The target is bacterial glycerol-3-phosphate cytidyltransferase: MKKYRVGYTTGVFDMFHVGHLNILRKAKEQCDYLIVGVSTDELVREYKNKTPIIPFEERSEIVRSIDCVDKVIPQVNRDKYEAWKELKFDVMFVGDDWKGKPLFMKVEDDFRKVGVEVVYFPYTKDTSSTILREKLSVL

The starting nanobody, numbered sequentially, is: QVQLQESGGGLVQAGGSLRLSCAVSGINSSKLDMYWYRQAPGKQRELVAIITRSDTIYYADSAKGRFTISRDNTKNTVYLQMDNLKPEDTAVYYCNATLGKLSYWGQGTQVTVSS

A model of the two together, with the target as the first chain:
């Protein structure tokens, strides 16, 4: 039995690459059941002011096909506590670029009250969609 | 076997209304995240609305204010109420459901809005 029973992580997973796969594998190493929230196009536009290159349904289909992923849900808002009330996960995996930010300090506080851990680990910064777009822009 | 069957499409004049139904069989719809998509000829299929298994609802920008998604678990059916229809709403509308890693699609129902 792994450290956590149910794990949750979210992402856009645009232009899926091995960096995305490695993060999902690292998350699954720590939990028996991994739930992944895939952001809708409109959610990404709302907080990043850009539209993913790959549409939501295709990004979701790709993530559903990943061996270490047990469940995929649509992420339609950024409310982590509401997601927990629905999904009842024991751990949330978050990229470490969020550690210490006010939004996630509140998330940590709320989750501590209900026995949910927040685990930060590096997402693949070298192969992020942002880095790939920068590389494509100089071609 | 989980199956989805859309109905309620047809021809309607601009400004009119239609209600699409997606009948679910083989599973209780309360366990599913349910989606409506549409695809016009020559265009990419696009998301219209979501109702999650916890009844959280989401609308694409093109649907906001005119369309309403709902679920009736006693009838095992998801609905898309479409009001104030416009010719650009003409498309095949698809019901989609997800359960864990699985995804199910209906065959689609044609909606045609004439001016």
């Amino acid at each position: 039995m792994k450290k956590y029973r149910v794990g949750y992580t979210t992402g856009v997973f645009d232009m899926f690459h091995v960096g995305h796969l490695n993060i999902l594998r690292k998350a699954k190493e720590q939990c028996d059941y991994l739930i992944v929230g895939v952001s809708t196009d409109e959610l990404v536009r709302e907080y990043k002011n850009k539209t993913p290159i790959i549409p939501f349904e295709e990004r979701s289909e790709i993530v559903r096909s990943i061996d270490c992923v047990d469940k995929v849900i649509p992420q339609v808002n950024r409310d982590k506590y509401e997601a927990w009330k629905e999904l009842k996960f024991d751990v949330m995996f978050v990229g470490d670029d969020w550690k210490g930010k006010p939004l996630f300090m509140k998330v940590e506080d709320d989750f501590r009250k209900v026995g949910v851990e927040v685990v930060y680990f590096p997402y693949t910064k070298d192969t992020s969609s942002t880095i790939l777009r920068e590389k494509l822009s100089v071609l | 076997q989980v199956q989805l069957q859309e109905s309620g499409g047809g021809l309607v004049q601009a400004g009119g209304s239609l209600r699409l139904s997606c009948a679910v069989s083989g599973i209780n719809s309360s366990k599913l995240d349910m989606y409506w998509y549409r695809q016009a000829p020559g265009k990419q299929r696009e998301l219209v609305a979501i109702i999650t298994r916890s009844d959280t609802i989401y609308y694409a920008d093109s649907a906001k204010g005119r369309f309403t998604i709902s679920r009736d678990n006693t009838k095992n059916t998801v609905y898309l109420q479409m009001d104030n229809l416009k010719p650009e709403d003409t498309a095949v509308y698809y019901c989609n459901a997800t359960l864990g890693k699985l995804s199910y699609w209906g065959q689609g129902t044609q909606v045609t809005v004439s001016s």

All structures and outcomes here are computed predictions, untested by experiment.

## Design 1

Binder Ile50 rests on target Pro74, Ser54 hydrogen-bonds to target Glu86, and Gly100 pairs backbones with target Val72. Do Ile50Met, Ser54Phe and Gly100Asn together bring stronger binding than the starting design, the first reference?

No, predicted binding weakens greatly, and no reliable pose emerges. Phenylalanine cannot supply serine's hydrogen bond, but any of the edits could be responsible.

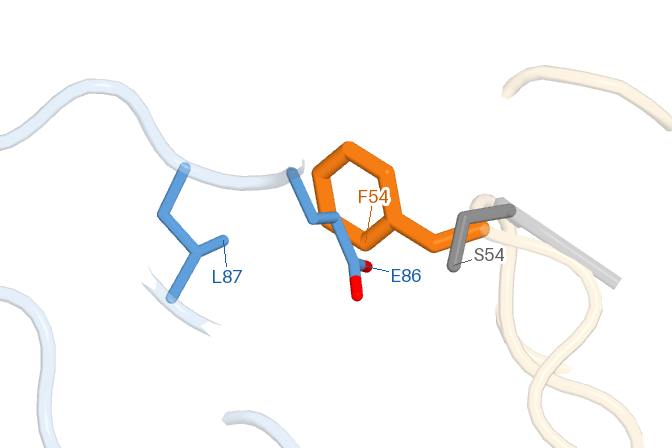
Ser54Phe near target Glu86 and Leu87, overlaid on the reference pose, with the old side chain gray, the new one orange and target residues blue. Throughout, dashed lines are the polar contacts of just the one model drawn; only those that persist from model to model count as bonds in the text.

## Design 2

In the binder's CDR2, Ser54 bonds to target Glu86, Thr56 grazes target Val76 and Asn77, and Tyr58 bonds to target Glu42 and lies against Val76. Is combining Ser54Tyr, Thr56Met and Tyr58Asn a gain in affinity?

No, predicted affinity falls sharply, and the binder's placement becomes uncertain. Disturbing both hydrogen bonds to target glutamates may contribute.

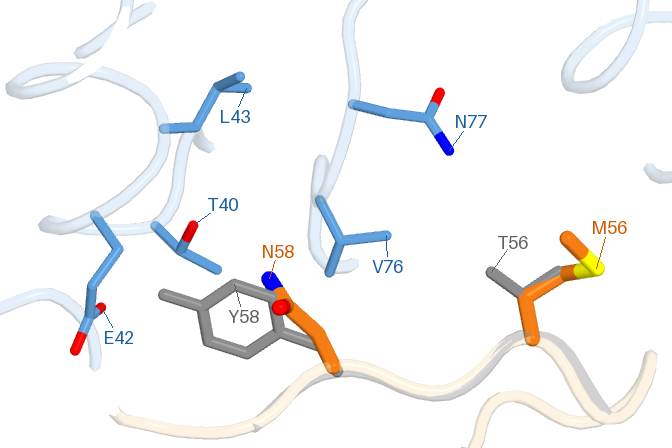
Tyr58Asn and Thr56Met overlaid on the reference pose near target Glu42, Val76 and Asn77.

## Design 3

Binder Arg53 forms a salt bridge with target Glu86 but sits near the target's positive Lys71. Is Arg53Asp beneficial, detrimental or neutral?

Roughly neutral in the prediction, so the reference stays. Asp53 bridges to Lys71 instead, and neighboring contacts rearrange. With opposite charges nearby, either sign probably finds one partner and one opponent.

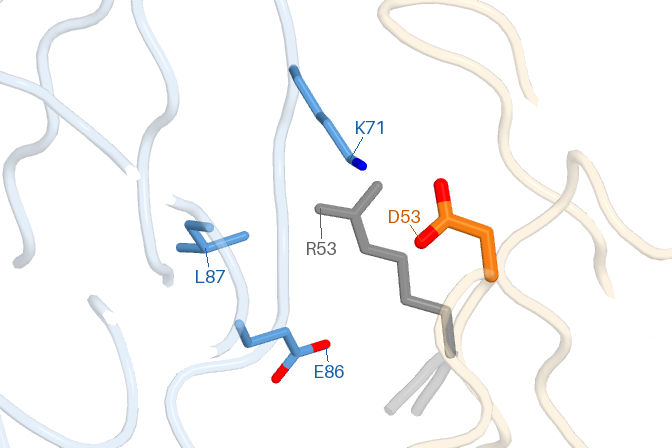
Arg53Asp with target Lys71, Glu86 and Leu87.

## Design 4

Binder Thr52 brushes target Pro74, Arg53 lies between target Lys71 and Glu86, and Gly100 bonds to target Val72's backbone. Is the Thr52Ser, Arg53Lys and Gly100Val variant worse at binding than the reference?

Yes, it is predicted to be far worse, with no dependable pose. Branched valine may strain the CDR3 backbone where glycine fits, though no edit is isolated.

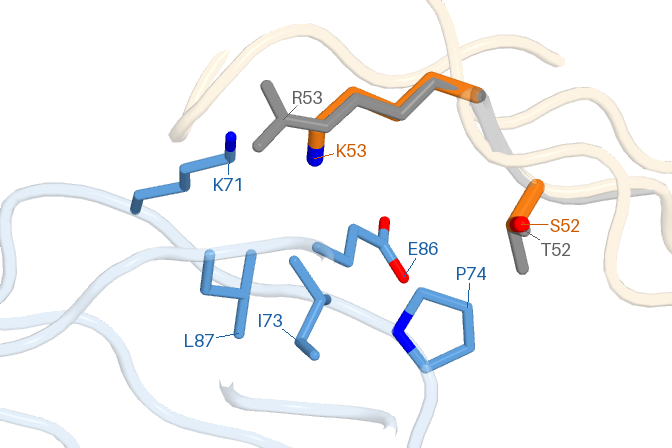
Arg53Lys and Thr52Ser overlaid on the reference pose near target Lys71, Pro74 and Glu86.

## Design 5

Binder Thr98, in CDR3, makes only glancing contact with target Arg64. Does Thr98Trp strengthen binding?

No, modelled binding is much weaker, and the complex has no settled arrangement. The large indole may lack room: light contact need not mean empty space.

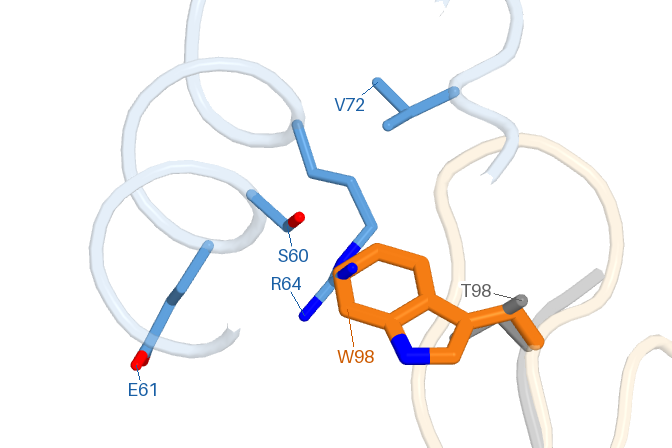
Thr98Trp overlaid on the reference pose near target Ser60, Glu61, Arg64 and Val72.

## Design 6

Binder Ile50, in CDR2, leans on Pro74 in a target strand. Is Ile50Phe a gain-of-affinity edit?

Yes, predicted affinity improves, and this becomes the reference. Phe50 touches both Pro74 and target Val76, so the ring probably covers this nonpolar patch more fully. Among other shifts, binder Asp33 gains a salt bridge to target Lys71, while binder Arg53 loses its bridge to target Glu86.

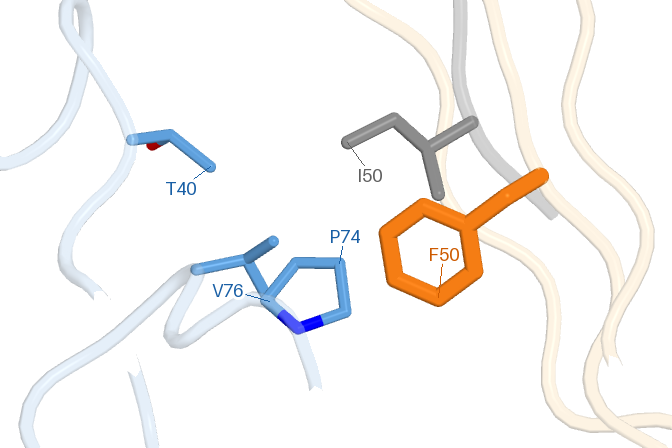
Ile50Phe with target Thr40, Pro74 and Val76.

## Design 7

Binder Gly100 now only skims target Tyr33, Arg64, Asp70, Lys71 and Val72. Which describes Gly100His: beneficial, detrimental or neutral?

Strongly detrimental, by prediction. No credible pose is found, so contacts cannot explain the result. This reference may accommodate the added ring poorly.

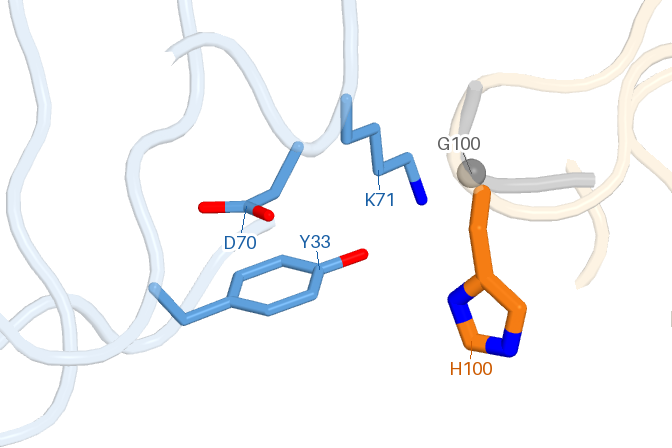
Gly100His overlaid on the reference pose near target Tyr33, Asp70 and Lys71.

## Design 8

Binder Thr52 hydrogen-bonds to target Glu86, Gly100 skims the target around Asp70, and Lys101 bonds to the backbone of target Arg64, Ile66, Val69 and Asp70. Do Thr52Lys, Gly100Gln and Lys101Val make a worse binder?

Yes, a far worse one in the prediction, without a trustworthy pose. Valine cannot offer backbone carbonyls an amine as lysine does, a plausible cost, though the other edits may share responsibility.

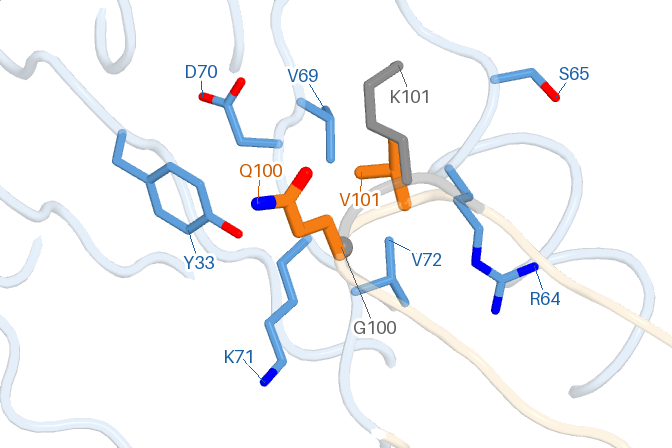
Lys101Val and Gly100Gln overlaid on the reference pose near target Tyr33, Arg64, Val69 and Asp70.

## Design 9

Binder Arg53 sits near like-charged target Lys71, Tyr58 contacts target Glu42 and Val76, and Gly100 lightly touches target Tyr33 and its surroundings. Do Arg53Asp, Tyr58His and Gly100His together bring stronger binding?

Yes, much stronger binding is predicted, and the reference takes all three. Asp53 has no steady partner, His58 keeps Val76 but loses the Glu42 bond, and His100 both hydrogen-bonds to and lies against Tyr33.

Relieved repulsion and the new ring contact may cooperate. Gly100His alone fares badly on the same reference, and Arg53Asp is neutral on the starting design, so the credit belongs to the combination.

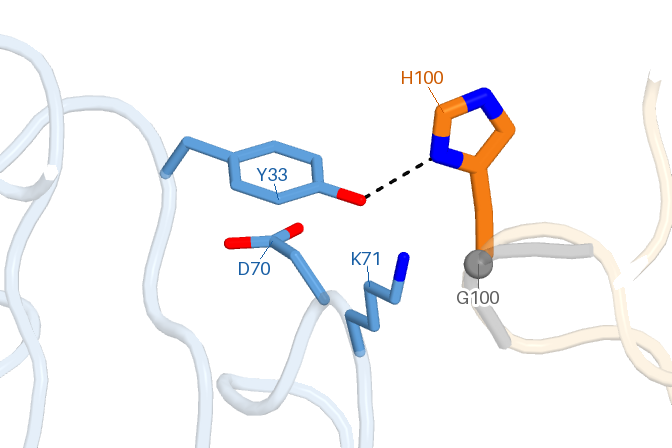
Gly100His with target Tyr33, Asp70 and Lys71.

## Design 10

Binder Thr52 hydrogen-bonds to Glu86 on a target helix. Does Thr52Tyr count as a gain in affinity?

Yes, computed affinity rises, and the edit is carried forward. Tyr52 gives up the bond but nestles against target Ile73 and Glu86, while binder Leu47 reaches target Pro74. The added packing seems to outweigh the lost bond.

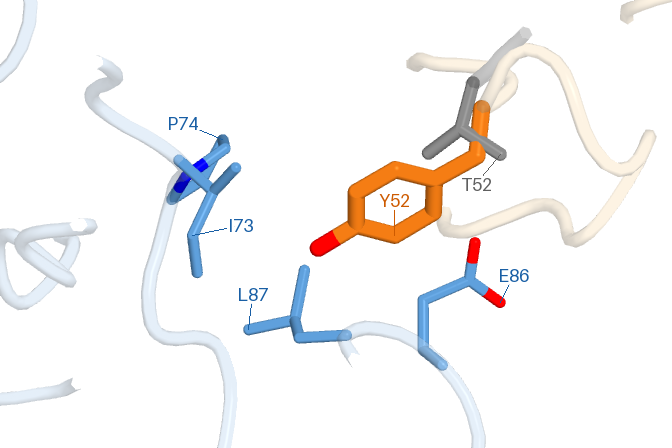
Thr52Tyr with target Ile73, Pro74, Glu86 and Leu87.

## Design 11

Binder Asp33, in CDR1, forms a salt bridge with target Lys71. Is Asp33Glu helpful, harmful or neutral?

Very harmful, the prediction says. The bridge survives, but binder His100 stops packing against target Tyr33, and binder Lys101 loses its backbone bond to target Asp70. The extra methylene may nudge the binder enough to loosen CDR3.

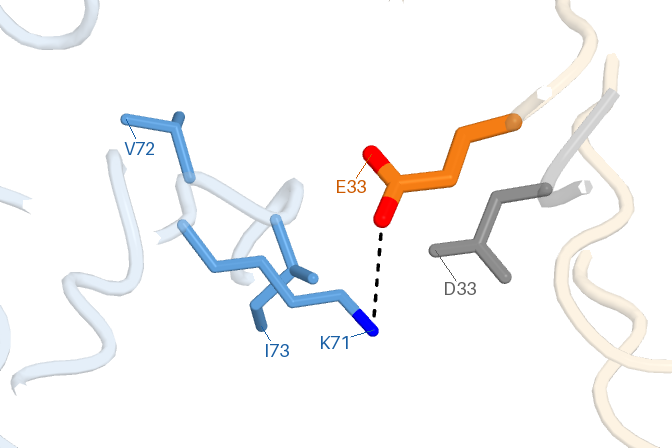
Asp33Glu with target Lys71, Val72 and Ile73.

## Design 12

Binder Phe50 covers target Pro74 and Val76. Is the Phe50Leu variant worse at binding than the reference?

Yes, far worse as modelled. Leu50 touches only Pro74, and binder Leu47 loses target Phe56. Like the original isoleucine, leucine appears too small to span the patch.

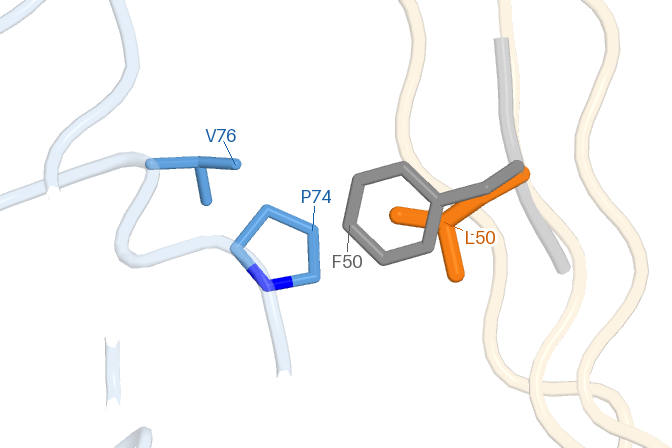
Phe50Leu with target Pro74 and Val76.

## Design 13

Binder His100 presses against target Tyr33 and hydrogen-bonds to it. Does His100Leu bring about stronger binding?

No, predicted binding drops steeply. Leu100 still touches Tyr33 but cannot hydrogen-bond to it, and binder Lys101 loses its backbone bond to target Asp70. In this setting, histidine's polar ring seems to supply something nonpolar bulk cannot.

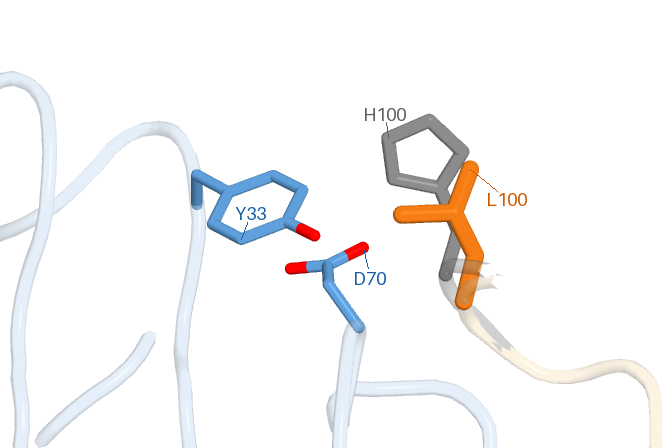
His100Leu with target Tyr33 and Asp70.

## Design 14

Binder Thr56 now hydrogen-bonds to target Glu86. Is Thr56Tyr a gain-of-affinity edit?

No, it reduces predicted affinity. Tyr56 bonds to target Glu82 instead and merely rests on Glu86, while binder Leu47 leaves target Pro74. The shorter hydroxyl side chain probably seats CDR2 better.

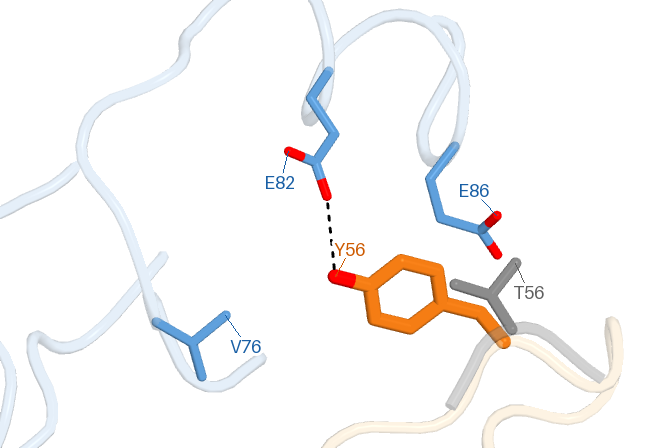
Thr56Tyr with target Val76, Glu82 and Glu86.

## Design 15

Binder Tyr52 lies against target Ile73 and Glu86. Would you call Tyr52Leu beneficial, detrimental or neutral?

About neutral in the prediction, so Tyr52 stays. Leu52 keeps both contacts, although binder Leu47 loses target Pro74. This position apparently needs packing bulk more than an aromatic ring or hydroxyl.

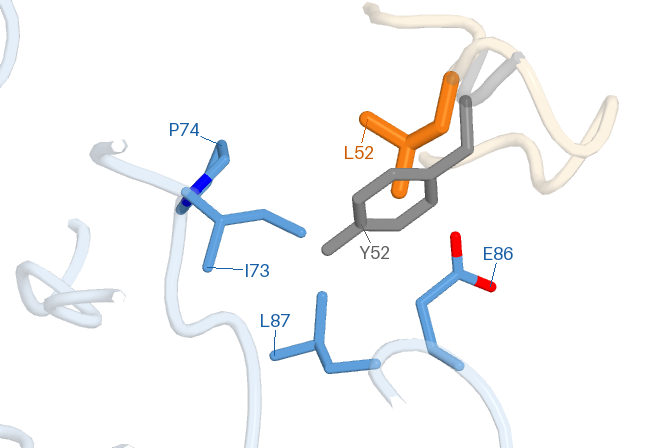
Tyr52Leu with target Ile73, Pro74, Glu86 and Leu87.

## Design 16

Binder Asp33 pairs its charge with target Lys71. Does the Asp33Trp variant bind worse than the reference?

Yes, it is expected to bind far worse, and no convincing pose remains. Tryptophan removes the charge and adds bulk. Since glutamate also fares badly, size probably matters here as well as charge.

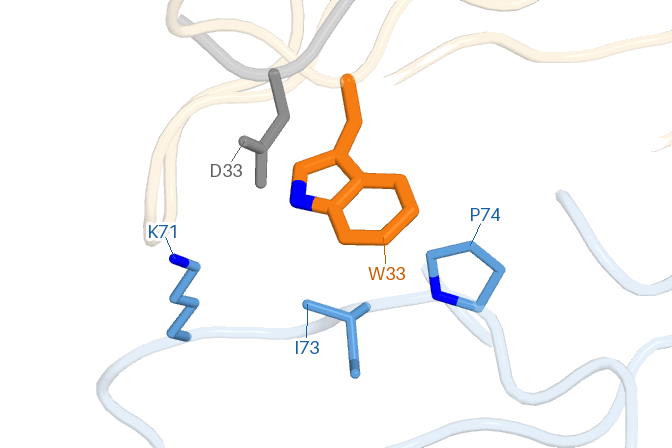
Asp33Trp overlaid on the reference pose near target Lys71, Ile73 and Pro74.

## What the predictions favor

Design 10 is the best overall, carrying Ile50Phe, Thr52Tyr, Arg53Asp, Tyr58His and Gly100His. It is predicted to bind far better than the start, with a confidently modelled interface.

Its sequence is: QVQLQESGGGLVQAGGSLRLSCAVSGINSSKLDMYWYRQAPGKQRELVAFIYDSDTIHYADSAKGRFTISRDNTKNTVYLQMDNLKPEDTAVYYCNATLHKLSYWGQGTQVTVSS

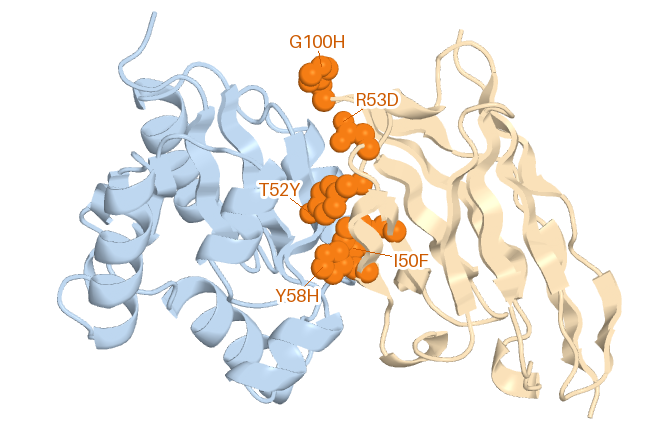
The final complex, with the target pale blue, the binder pale orange and side chains that differ from the start as orange spheres.

The predictions favor covering the target's nonpolar Ile73, Pro74 and Val76, with an aromatic ring at binder position 50 and a sizable side chain, tyrosine or leucine, at 52. Binder His58 also touches Val76, and framework Tyr37 and Leu47 extend the packing to target Phe56.

Around that patch, they favor well-fitted polar groups on the binder: short, acidic Asp33 for target Lys71, small hydroxyl side chains at 54 and 56 for target Glu86, and Lys101 for the target backbone between Arg64 and Asp70. The cases for Ser54 and Lys101 rest on contacts and combined edits only. Binder His100 suits target Tyr33, but its benefit appears only alongside Asp53 and His58.

They disfavor lengthening binder position 33, shrinking 50, putting large rings at 56 or 98, and replacing histidine at 100 with a purely nonpolar side chain.